Mutating a minibinder against a bacterial HEPN domain-containing protein

Target sequence: MHIGKIRHKINVSSEFTELSKNDESAAYLLAEKGMFQQACYFLIQAMEKAIRAKIFSLVNPNIEYFRERNRTHSLDSAVEFLIEIISTDNMIKKQVSVQLQQHVLGNTKYGYLHNNLRYPTYFKKYNSYSVIEVGKSDFELLSNRLQLLRKFLSDLHKFT

Starting binder, 87 residues: MRGEIRRLLQRVESIFEEVHGRAQEVTATSGDLAEIKRAKRAALRAREHLYNAQYVTRRALEEGADLSEAIRKLRVTLANAEAVRNS

Here is the predicted structure of the unmutated complex.
Amino acid sequence: MHIGKIRHKINVSSEFTELSKNDESAAYLLAEKGMFQQACYFLIQAMEKAIRAKIFSLVNPNIEYFRERNRTHSLDSAVEFLIEIISTDNMIKKQVSVQLQQHVLGNTKYGYLHNNLRYPTYFKKYNSYSVIEVGKSDFELLSNRLQLLRKFLSDLHKFT
Amino acid sequence: MRGEIRRLLQRVESIFEEVHGRAQEVTATSGDLAEIKRAKRAALRAREHLYNAQYVTRRALEEGADLSEAIRKLRVTLANAEAVRNS
């Protein structure tokens, strides 16, 4: 069974960048069709891939530790990974973490959001399954946060 | 074998501290941006090998990974860190 053709020895950072841009483009097309749940989860995927593109511009993904660290796939894990590798100085790590939360990503629970955008989830608090509903304003908020994230990542060299 | 694992990790730690300290000094005293950039890149490369050595050590000493394989991996990691220091 063959779906697609494997390209070998790719530049990991560049491929994450391209995939992030492609996810963003797909999100806009979906939003044009009013498919805001799908559009929003592609924006969150674009955010994660943008962060991983930055991570692998800074560290070698072929080193065993970073290869293993990259196996967890979520926006929150990508943020933790970035903060871990950006500096050995705890002051700088804290500064980056605070800036991301306060001025870029907000206090949104992205793990829950991304999961609920894709399928119903049982919430013990409500003793039932729930689905998050999103609309145009939610899409526009996340789209703006993605642009802030891209700018923040491009400016990160100022902390190192 | 556990003692050797710890000694190899300590060697990688020492190399990181040396390369990191050198980069801090170059950053503080050099007027050459290319020199500063090279020193910071070397510190980043040394840090990569430190993180890997810490990971291999934890797997072996705390999580049951094979001690002989850990020693082999740590010797490779150390050689890579030494290459960064000597570059």

The site on the HEPN protein combined two stretches of helix and loop, Leu58 to Glu68 and Glu84 to Lys93. The binder faced it mainly with helix 2, through Leu44, Arg47, Glu48, Tyr51, Asn52 and Tyr55, joined by Phe16 from helix 1 and Lys73 from helix 3. All structures and binding outcomes here were predicted by a model, and none was measured. The starting binder served as the first lead.

The first variant combined R45V and Y51N, and its predicted binding was, in a word, worse. Binder Tyr51 had rested against target Tyr65, Phe66 and Ile85 and hydrogen-bonded to the Glu84 backbone, whereas Asn51 reached only Tyr65. Position 45 made no steady contact before or after, so the missing ring seemed the likelier cause. New bonds from binder Arg41 and Arg47 to the target backbone did not compensate.

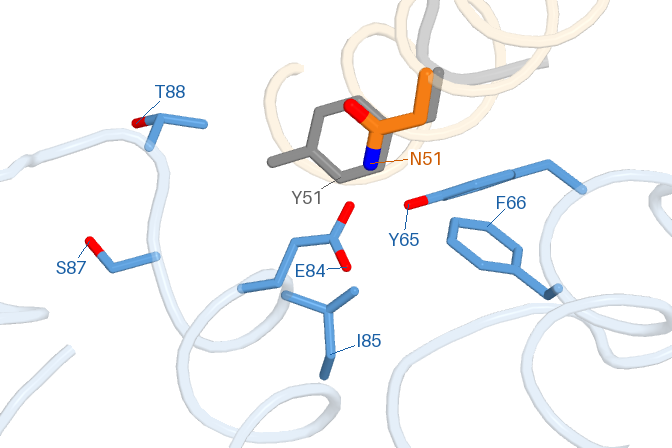
Y51N, with the old side chain gray, the new one orange, and target residues including Tyr65, Phe66 and Glu84 blue. Throughout, dashed lines are the polar contacts of just the one model drawn; some don't hold up in repeat predictions, and the text doesn't count them.

The variant with R47S and Y51T was predicted to engage the target far less strongly than the current lead. It could not be placed reliably on the target. Binder Arg47 had bonded to the backbone of target Ile85 and touched Thr88, so shortening it along with Tyr51 plausibly removed neighbouring supports on helix 2.

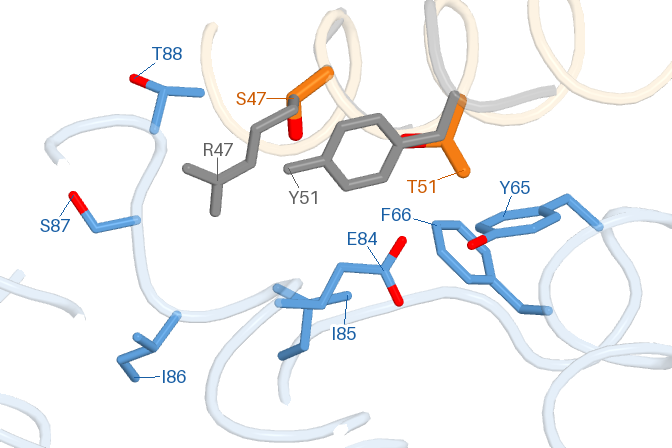
Y51T and R47S laid onto the earlier pose, near target Tyr65, Ile85 and Thr88.

Introduced alone into the current lead, Y51S produced a large loss in predicted binding. Again no dependable complex emerged. Serine retained a hydroxyl but lacked the ring and reach of tyrosine, suggesting that this position needed to span the distance from target Tyr65 to the Glu84 backbone.

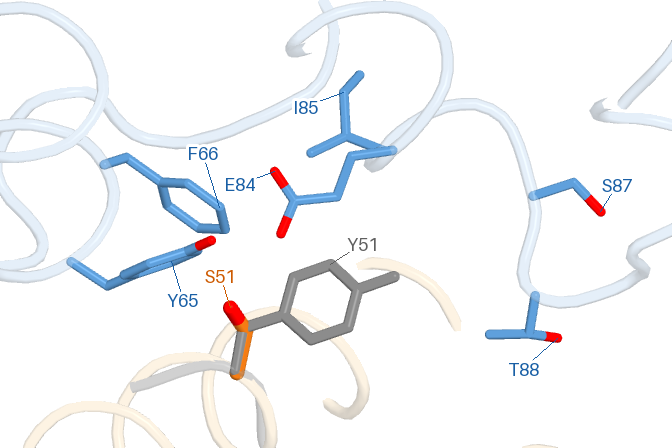
Y51S laid onto the earlier pose, near target Tyr65, Phe66 and Glu84.

For E48D with Y55A, the computed verdict was far worse. Binder Glu48 had lain against target Val59, Ile63 and Phe66 and bonded to the Asn60 backbone, while binder Tyr55 had covered target Glu64, Tyr65 and Glu68. The variant docked differently, with Asp48 beside target Thr88 and Ala55 without a steady partner. The smaller side chains probably could not maintain the original arrangement, though their effects were not separated.

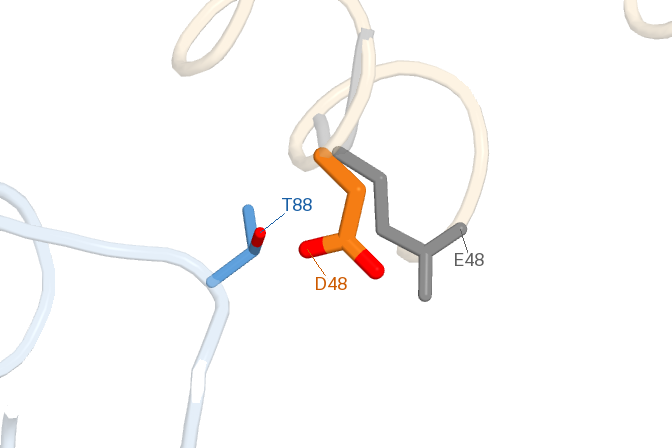
E48D beside target Thr88, with the old binder laid onto the new pose.

The R47Y variant was predicted to bind less strongly than the current lead. The new ring leaned on target Ser87 and Thr88, but the hydrogen bond to the Ile85 backbone disappeared, and binder Tyr51 shifted its packing from target Ile85 to Glu84. This suggested that packing at position 47 was a poor substitute for a backbone hydrogen bond.

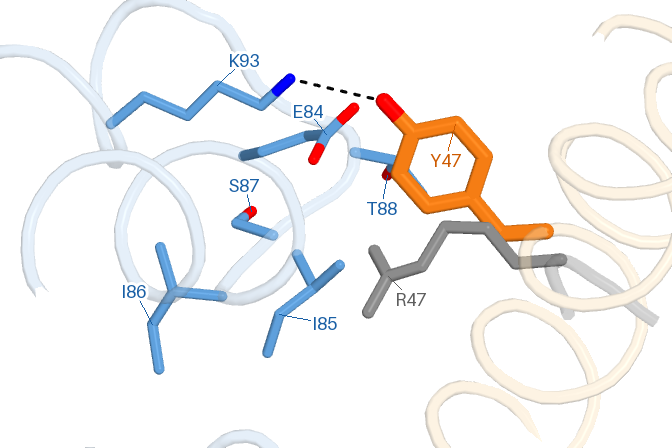
R47Y with target Ile85, Ser87 and Thr88.

Added together, L44F and R47Q produced a large gain in predicted binding, and this variant became the current lead. Binder Phe44 reached target Val59 as well as Leu58. Binder Gln47 stayed against target Thr88 and bonded to the backbone of Ser87 instead of Ile85. On helix 1, binder His20 gained hydrogen bonds to the side chain and backbone of target Thr88, while binder Tyr51 added packing against target Glu84. The shorter, neutral glutamine may have let this target loop sit closer, but neither mutation was tested alone.

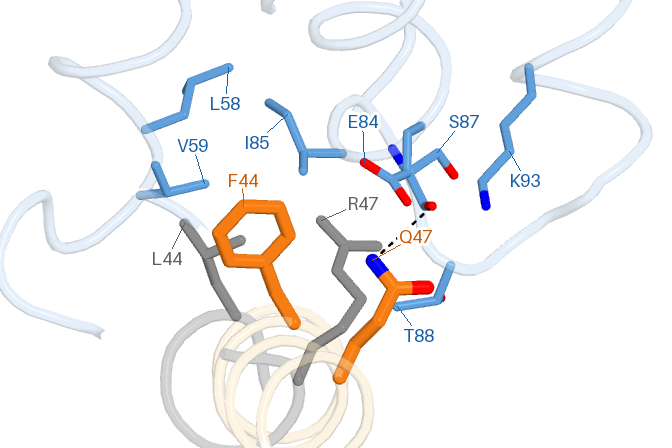
R47Q and L44F with target Leu58, Val59, Ser87 and Thr88.

The prediction for F16L with E48Y was, in short, far worse. Binder Phe16 had touched target Thr88, and binder Glu48 had occupied the patch around target Val59 and Phe66. The variant had no trustworthy placement, so contacts could not show whether the smaller residue on helix 1 or the tyrosine on helix 2 was responsible.

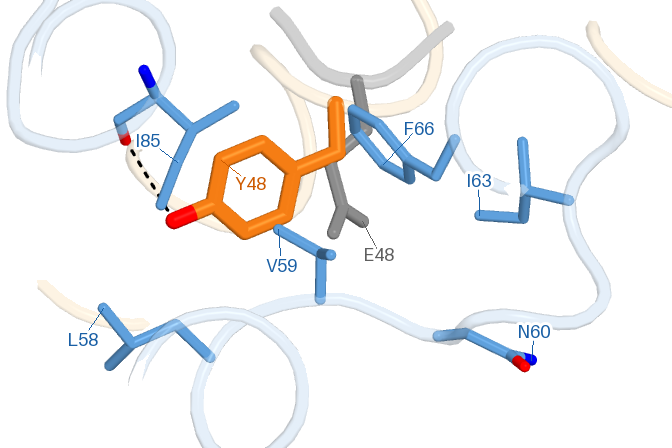
E48Y with target Val59, Asn60, Ile63 and Phe66.

The variant carrying R45N and K73G engaged the target less strongly in the model than the current lead did. In that lead, binder Arg45 bonded to the backbone of target Leu58, and binder Lys73 lay against target Glu64 in a salt bridge. Neither replacement kept a steady contact. Either loss could have mattered, and glycine might also have loosened helix 3.

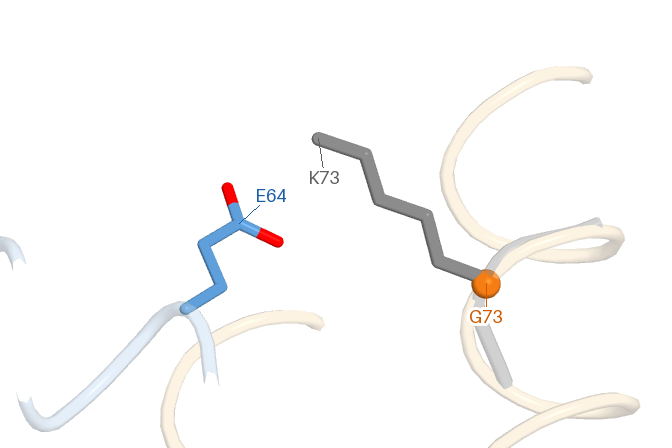
K73G with target Glu64.

Introduced into the current lead, N52Q produced essentially no change in predicted binding and was not kept. Like Asn52, binder Gln52 touched target Ile63 and bonded to the Tyr65 backbone. It added a hydrogen bond to target Glu64 but stopped packing against Tyr65, and binder Glu48 lost touch with target Val59. The gains and losses apparently cancelled.

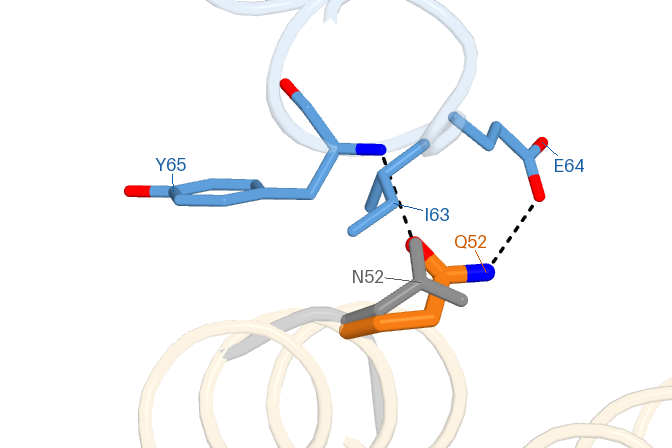
N52Q with target Ile63, Glu64 and Tyr65.

In a word, predicted binding with H20N and E48W was better, and both mutations were carried forward. Binder Trp48 gave up the backbone hydrogen bond of the glutamate but spread across target Val59, Asn60, Ile63 and Phe66. Binder Asn20 retained only a side-chain bond to target Thr88, and binder Arg45 let go of target Leu58. A broad indole plausibly suited this largely hydrophobic patch better than a carboxylate, although its contribution was not isolated.

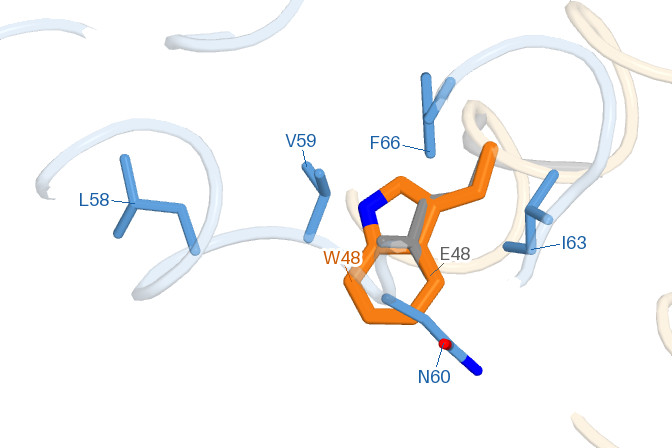
E48W with target Val59, Asn60, Ile63 and Phe66.

The F44L variant was predicted to engage the target more strongly than the current lead, which it replaced. The restored leucine touched target Ser87 instead of Leu58 and Val59, and binder Tyr51 lost its packing against target Phe66. These contacts did not readily explain the gain. With binder Trp48 now one helical turn away, a second large ring may have crowded the region near target Val59.

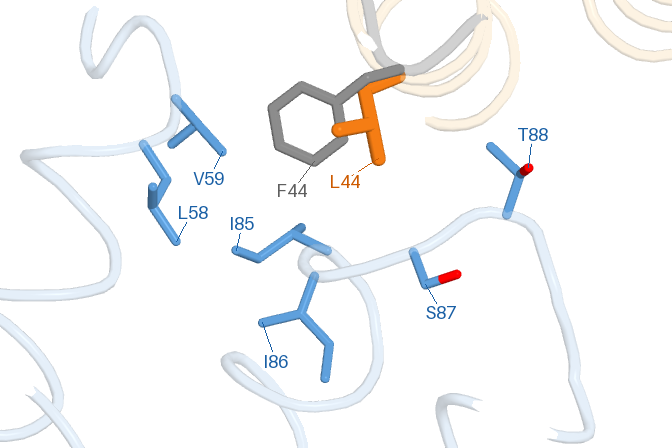
F44L with target Leu58, Val59 and Ser87.

Together, Q47W and Y51I produced a large loss in computed binding. Binder Trp47 bonded to the backbone of target Glu84 instead of Ser87. Binder Ile51 packed against target Tyr65, Phe66 and Glu84, but could not make the hydrogen bonds that tyrosine had formed in the lead with the Glu84 backbone and Lys93. Binder Trp48 also shifted from target Asn60 and Ile63 toward Leu58 and Ile85. Hydrophobic contact apparently could not replace the original polar network.

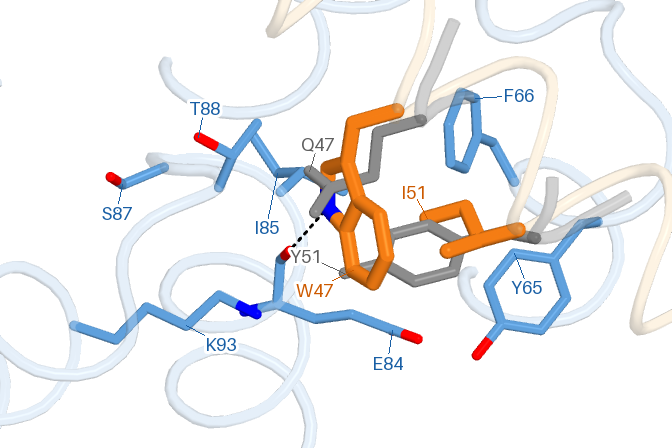
Y51I and Q47W with target Tyr65, Glu84, Ser87 and Lys93.

The computed result for W48V with N52Y was simply far worse. The model settled on no reliable binding mode. Valine probably covered too little of the target patch under Trp48, and tyrosine may have been too bulky where binder Asn52 had met the backbone of target Tyr65.

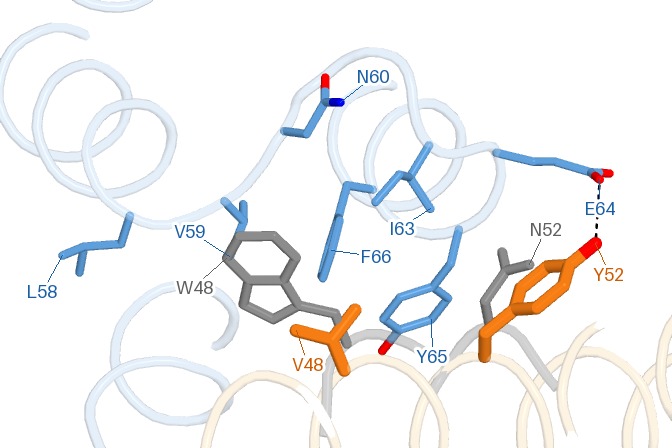
W48V and N52Y with target Val59, Ile63, Tyr65 and Phe66.

The variant with W48I and Y51H was expected to bind far less strongly than the current lead. Binder Ile48 held onto target Val59 and Phe66 but missed Asn60 and Ile63. Binder His51 sat against target Tyr65, Phe66 and Glu84 without the hydrogen bonds of tyrosine, and binder Lys73 lost its packing against target Glu64. Both replacements seemed too short to do the whole job of their predecessors.

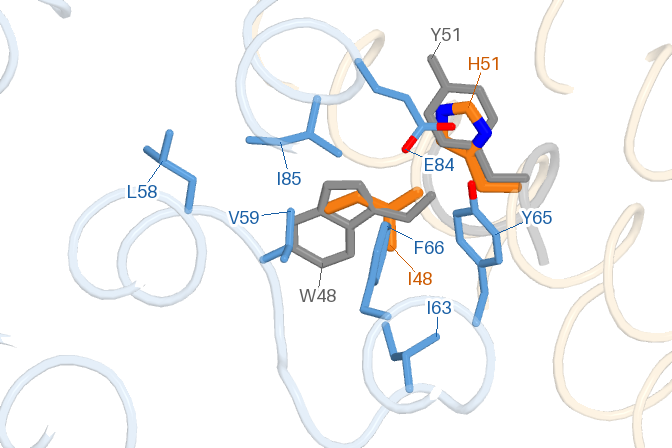
W48I and Y51H with target Val59, Tyr65, Phe66 and Glu84.

Placed in the current lead, N52R and K73R produced a large drop in predicted binding. No credible docked arrangement remained to explain it. Arginine preserved the charge at position 73 and added another at 52, so extra positive charge near target Glu64 was evidently not enough. The long side chain may have fitted poorly where asparagine and glutamine had both been tolerated.

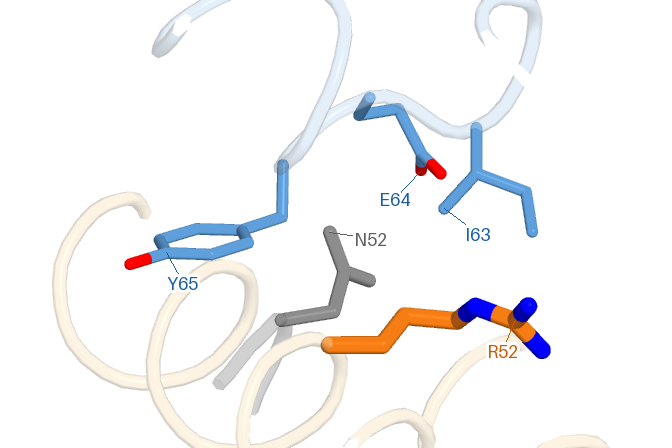
N52R with target Ile63, Glu64 and Tyr65.

Summed up briefly, A43V with L44F was far worse in the prediction. Binder Val43 pressed against target Thr88, which alanine had only grazed, and binder Phe44 returned to target Leu58 and Val59. Binder Tyr51 regained target Phe66, but binder Phe16 lost its packing against target Thr88, and binder Asn20 and Gln47 lost their hydrogen bonds to that loop. Valine may have pushed the loop away, though Phe44 alone had already been less favorable in this background.

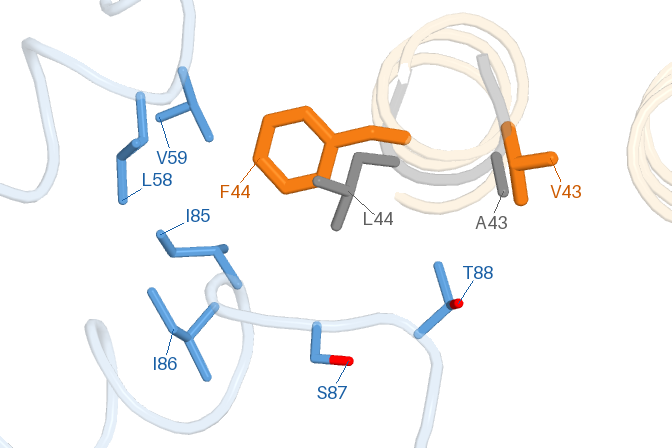
L44F and A43V with target Leu58, Val59, Ser87 and Thr88.

The best design overall was the lead established by F44L. It differed from the start by H20N, R47Q and E48W, had a confidently modelled interface, and was predicted to bind far better than the starting binder.

Final binder: MRGEIRRLLQRVESIFEEVNGRAQEVTATSGDLAEIKRAKRAALRAQWHLYNAQYVTRRALEEGADLSEAIRKLRVTLANAEAVRNS

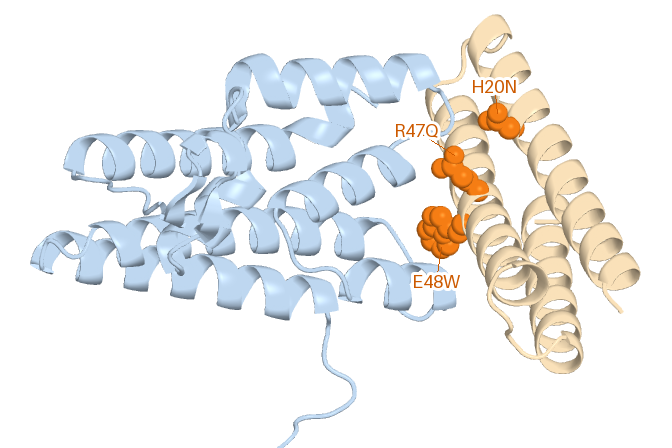
The final complex, with the target pale blue, the binder pale orange, and side chains that differ from the start as orange spheres.

Taken together, the predictions favored an aromatic face on binder helix 2. Tryptophan at 48 covered the target patch of Val59, Ile63 and Phe66. Tyrosine at 51 combined packing against target Tyr65 with hydrogen bonds to the Glu84 backbone and Lys93, and every variant that replaced it fared worse. Tyrosine at 55 lay over target Glu64, Tyr65 and Glu68. Around this core, the predictions favored neutral amides: binder Gln47 and Asn20 for the target loop at Ser87 and Thr88, and asparagine or glutamine at 52 for the backbone of target Tyr65. Binder Phe16 against target Thr88 and binder Lys73 against target Glu64 completed the edges, although these two, like positions 20, 48 and 55, were only ever mutated in pairs.

The predictions disfavored small side chains at 48 and 51, aromatic rings at 47, and bulky residues at 52, with much of that evidence also coming from paired mutations. An aromatic ring at 48 was no guarantee, since the variant with tyrosine there fared badly. Once Trp48 was present, they favored keeping leucine at 44 and alanine at 43, avoiding added bulk beside the target loop.